The target is a STAS domain-containing protein from Streptomyces.

Target sequence: MNTQPSARVHSYEERGTFVVVVSGEFDMEEQELLLAAWGEAERRNLPVTAVDLSGVTFGDSSFIHGLSQGWLRHRDSGRKLVLAGPLHPRLEMLLDLTGVLEHFDTVASLADALTDSPEEPAG

Starting nanobody, numbered sequentially: EVQLVESGGGLVQAGGSLRLSCAASGRTFSILAMGWFRQAPGKERTFVARITWSSGSAYYADSVKGRFTISRDNAKNTVYLQMNSLKPEDTAIYYCAALAQEGLYRLEPYWGQGTQVTVSS

All structures and effects on binding here are a prediction model's estimates, not measurements.

For binding to the target, E108W is predicted to be harmful. The binder's Glu108, in CDR3, has no stable contact to lose, yet with Trp there the model cannot place the binder reliably. Contacts don't explain this, so the starting design remains the reference.

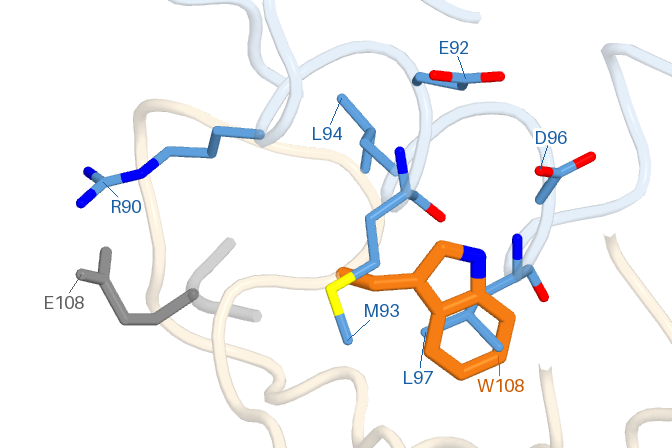
E108W overlaid on the earlier pose near target Arg90, Met93 and Leu97, with the old side chain gray, the new one orange and target residues blue. Dashes in these pictures mark polar contacts in a single prediction; the text follows the consensus of the predictions, so the two can differ.

The next mutant has Y105T in CDR3, and its predicted affinity increases. Tyr105 only grazes the target's Asp60 and Ser61, whereas Thr105 hydrogen-bonds to Ser61 through its backbone, including a main-chain pairing. The smaller side chain probably lets the loop settle closer. This becomes the reference.

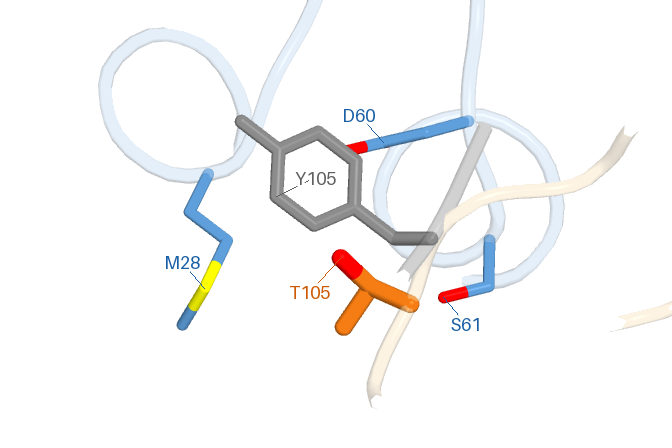
Y105T with target Met28, Asp60 and Ser61.

With E108D in place, the binder appears to match the reference in the model. Asp108 forms a salt bridge to the target's Arg90 that Glu108 lacks, but an exposed ion pair may barely repay the cost of shedding water. Glu108 stays.

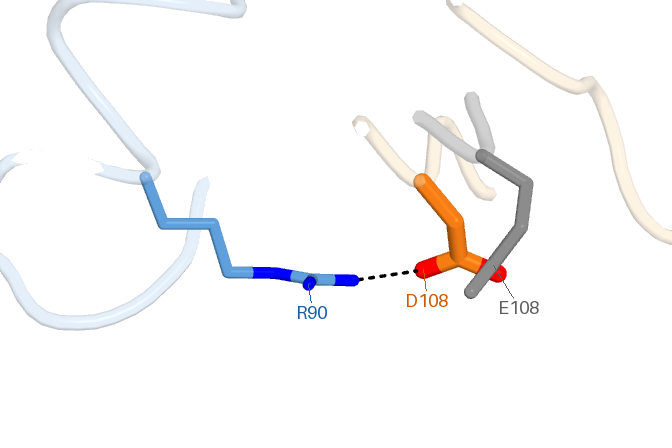
E108D with target Arg90.

Y59N, in CDR2, is judged equivalent in predicted binding. Tyr59 rests against the target's Glu102, while Asn59 hydrogen-bonds to it instead. That looks like an even trade, and Tyr59 is kept.

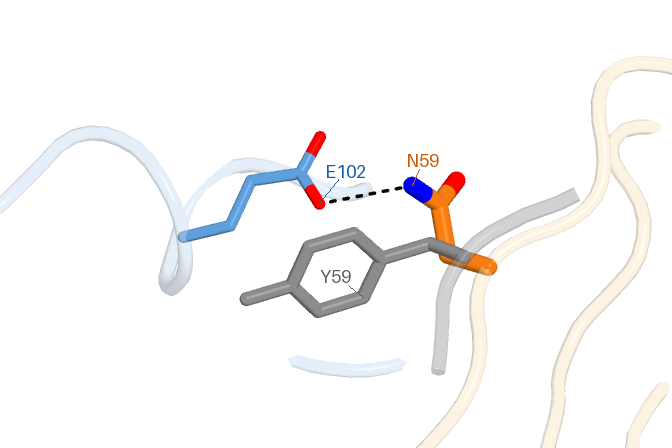
Y59N with target Glu102.

The Y59R mutant's computed affinity probably sinks below the reference. Arginine might seem a natural partner for the target's Glu102, but no dependable binding mode emerges. Perhaps it competes with the binder's Arg50, which already pairs with that glutamate. The mutation is dropped.

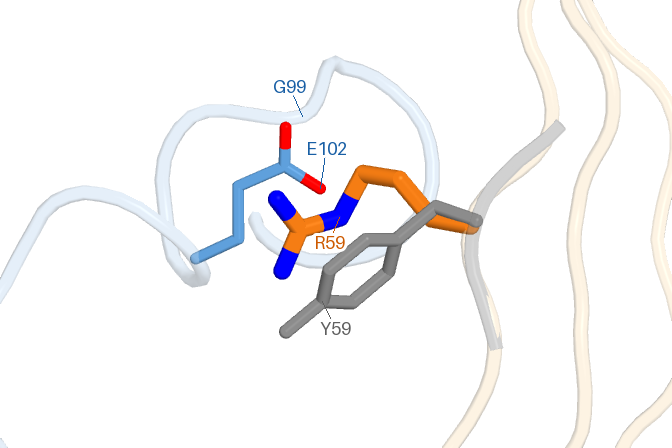
Y59R overlaid on the earlier pose, with target Gly99 and Glu102.

L107H, in CDR3, is predicted to be very harmful. Leu107 nestles against the target's Asp60, Ser61 and Leu94, and with His there the complex is no longer modelled convincingly. A flat, polar ring is probably a poor substitute beside Leu94. Leu107 stays.

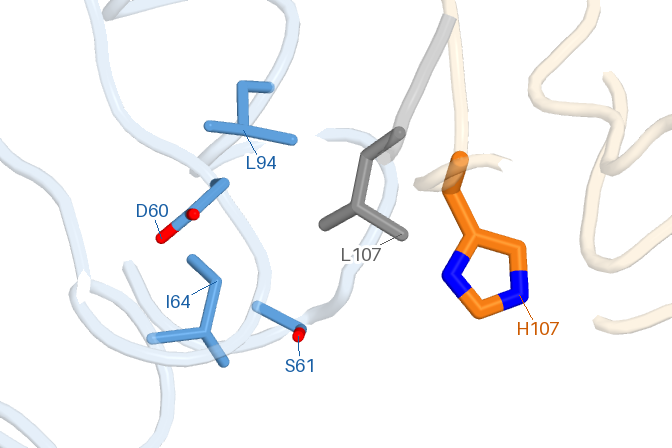
L107H overlaid on the earlier pose, with target Asp60, Ser61, Ile64 and Leu94.

With Y59F/A98S/L107K, predicted affinity decreases sharply. In the reference, Tyr59 lies against the target's Glu102, CDR3 Ala98 just brushes Met93 and Leu97, and Leu107 fills its usual site. The mutant has no reliable placement. A charge beside the target's Leu94 is a plausible culprit, but no mutation is isolated here, and none is kept.

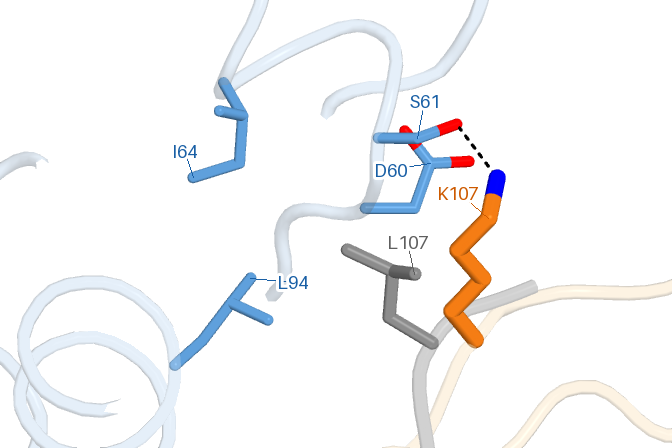
L107K with target Asp60, Ser61, Ile64 and Leu94.

Carrying R50E/A97D/L107V, the binder is expected to underperform the reference badly. Arg50, in CDR2, hydrogen-bonds to the backbone of the target's Asp96, touches Leu97 and pairs with Glu102. CDR3 Ala97 also sits against the target's Leu97, and Leu107 against Leu94. The model finds no convincing arrangement for the mutant. Placing acids near an acidic and hydrophobic surface while shortening Leu107 offers several possible causes that can't be separated. The set is discarded.

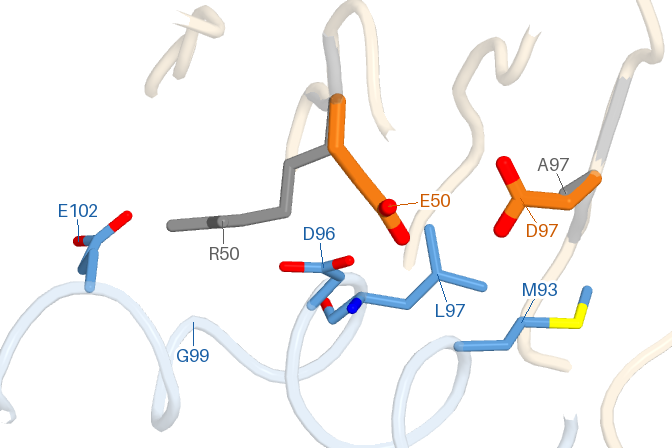
R50E/A97D overlaid on the earlier pose, with target Met93, Asp96, Leu97, Gly99 and Glu102.

R50S is judged better than the reference in predicted binding. The salt bridge to the target's Glu102 goes, but Ser50 hydrogen-bonds to the backbone of both Asp96 and Leu97 and still leans on Leu97. Elsewhere, the binder's Ala33 gains contact with target Leu97, Tyr59 with Gly99, and Thr105 with Met28, while the binder's Leu99 loses Leu97. A short hydroxyl side chain seems to allow a snugger fit while still bonding to the helix end. This is the new reference.

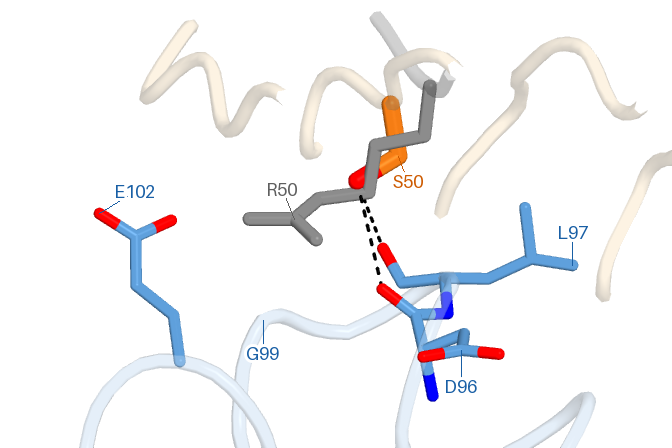
R50S with target Asp96, Leu97, Gly99 and Glu102.

The computed affinity of P109E, in CDR3, probably stays level with the reference. Glu109 keeps proline's contacts with the target's Arg90 and Met93 and adds a salt bridge to Arg90. However, the binder's Glu108, which pairs with Arg90 in the current reference, gives up that bridge, and Ala33 loses the target's Leu97. The ion pair apparently just changes hands, and the reference stands.

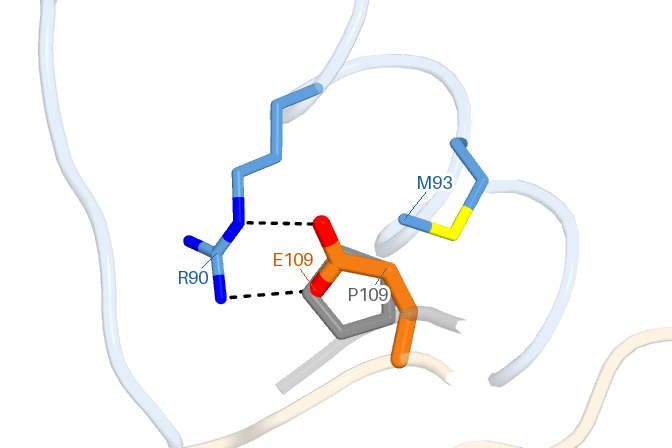
P109E with target Arg90 and Met93.

A98F/T105D/Y110K, all in CDR3, is predicted to hurt binding. Thr105 by now contacts the target's Met28 and Asp60 and hydrogen-bonds to Asp60 and Ser61. Asp105 merely skims Asp60, perhaps because like charges repel. Positions 98 and 110 remain marginal, near the target's Leu97 and Met93 respectively, and the binder's Pro109 loses Arg90. T105D is the likeliest cause, though it isn't tested alone. The set is rejected.

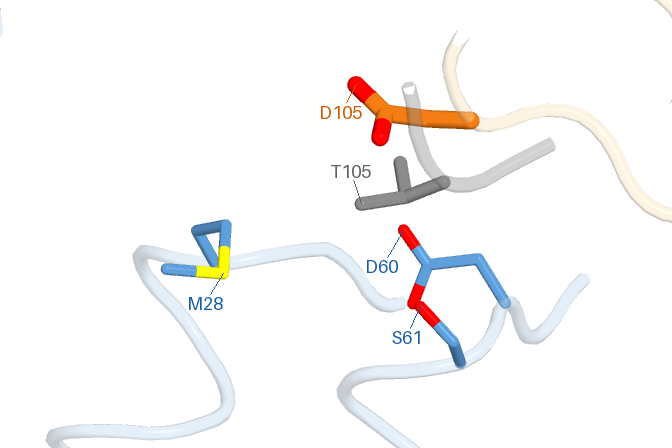
T105D with target Met28, Asp60 and Ser61.

With A58P/A100S/P109E, predicted affinity increases. Neither CDR2 position 58 nor CDR3 position 100 holds a lasting target contact before or after, and Glu109 again takes over the bridge to the target's Arg90 from Glu108. Since P109E alone is neutral, the gain presumably needs at least one of the other mutations, possibly through loop shape, but the contacts don't account for it. The whole set goes into the new reference.

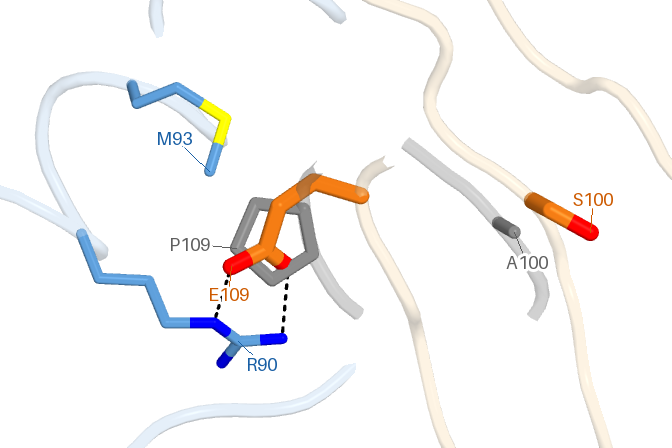
P109E and A100S with target Arg90 and Met93.

With G35H in CDR1, the modelled binder falls far short of the reference. Gly35 lies just within reach of the target's Leu97, and the His mutant cannot be positioned with any certainty. The ring probably takes up space that Leu97 needs. Gly35 stays.

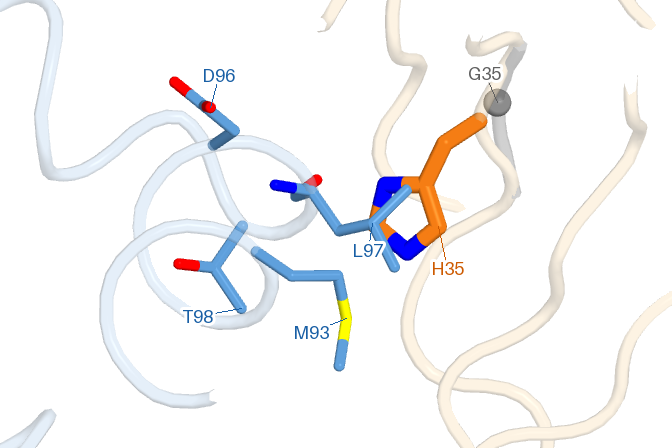
G35H overlaid on the earlier pose, with target Met93, Asp96, Leu97 and Thr98.

S50A is judged much worse in predicted binding. It removes the hydroxyl that can bond to the backbone of the target's Asp96 and Leu97, and the model no longer settles on a complex. Both Arg and Ser can donate hydrogen bonds here and Ala's side chain cannot, so small size alone seems insufficient. Ser50 is retained.

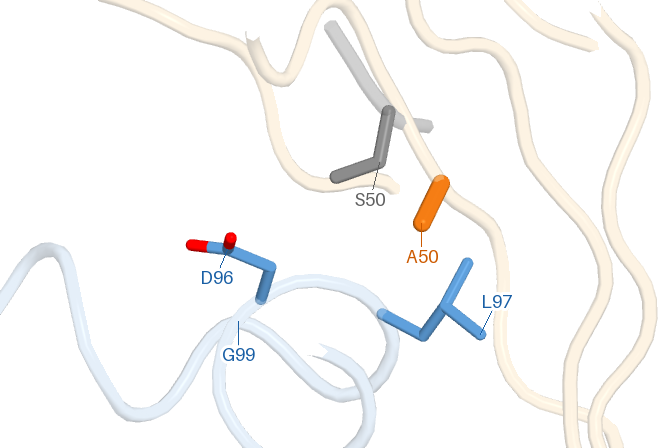
S50A with target Asp96, Leu97 and Gly99.

The L107Y mutant's predicted affinity probably sinks far below the reference. Tyr107 keeps leucine's contacts with the target's Asp60, Ser61 and Leu94, along with its backbone hydrogen bond to Arg90, and even adds a bond to Ser61's backbone. The binder's Thr105 does lose the target's Met28, but that hardly explains so large a drop. Taken with L107H, it suggests that rings fit this site poorly. Leu107 is kept.

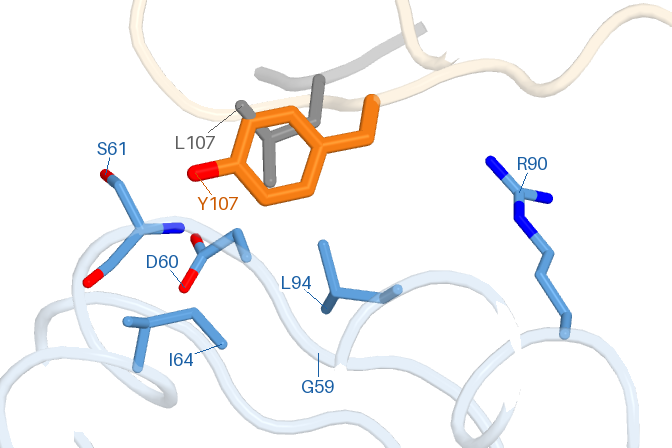
L107Y with target Gly59, Asp60, Ser61, Ile64, Arg90 and Leu94.

The best design overall is R50S/A58P/A100S/Y105T/P109E. It is predicted to bind far better than the start, with moderate confidence in the modelled interface.

Final sequence: EVQLVESGGGLVQAGGSLRLSCAASGRTFSILAMGWFRQAPGKERTFVASITWSSGSPYYADSVKGRFTISRDNAKNTVYLQMNSLKPEDTAIYYCAALSQEGLTRLEEYWGQGTQVTVSS

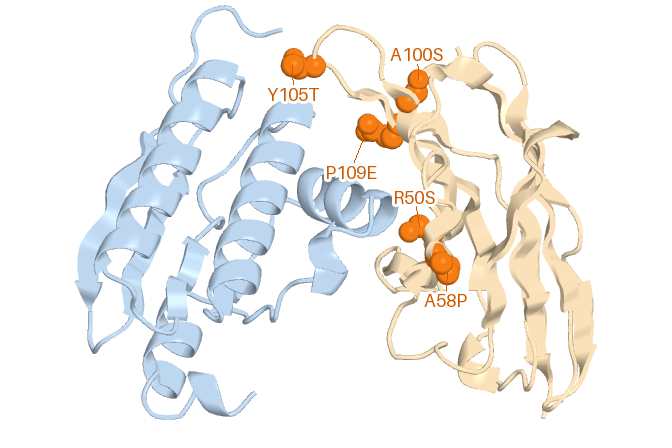
The final complex, with the target pale blue, the binder pale orange and side chains that differ from the start as orange spheres.

For this target, the predictions favor nonpolar cover over its helical Met93, Leu94 and Leu97, supplied by the binder's framework Phe37 and Trp111 and CDR3 Ala97, Leu99 and Leu107. They favor leucine at 107, where every replacement tried fares badly alone or in combination, and the open space left by Gly35.

Around that patch, they favor compact hydroxyl residues: Ser50 against the backbone of the target's Asp96 and Leu97, and Thr105 against its Met28, Asp60 and Ser61. Salt bridges look less valuable. The one to the target's Glu102 is dispensable, and adding or moving one to Arg90 changes little by itself. Binder position 59 accepts Tyr or Asn, and Pro58, Ser100 and Glu109 are supported only as a set.

The predictions argue against rings at binder position 107, His at 35, Ala at 50, Arg at 59 and Trp at 108. More tentatively, they disfavor acids facing the target's Asp60 or its Asp96 to Glu102 stretch.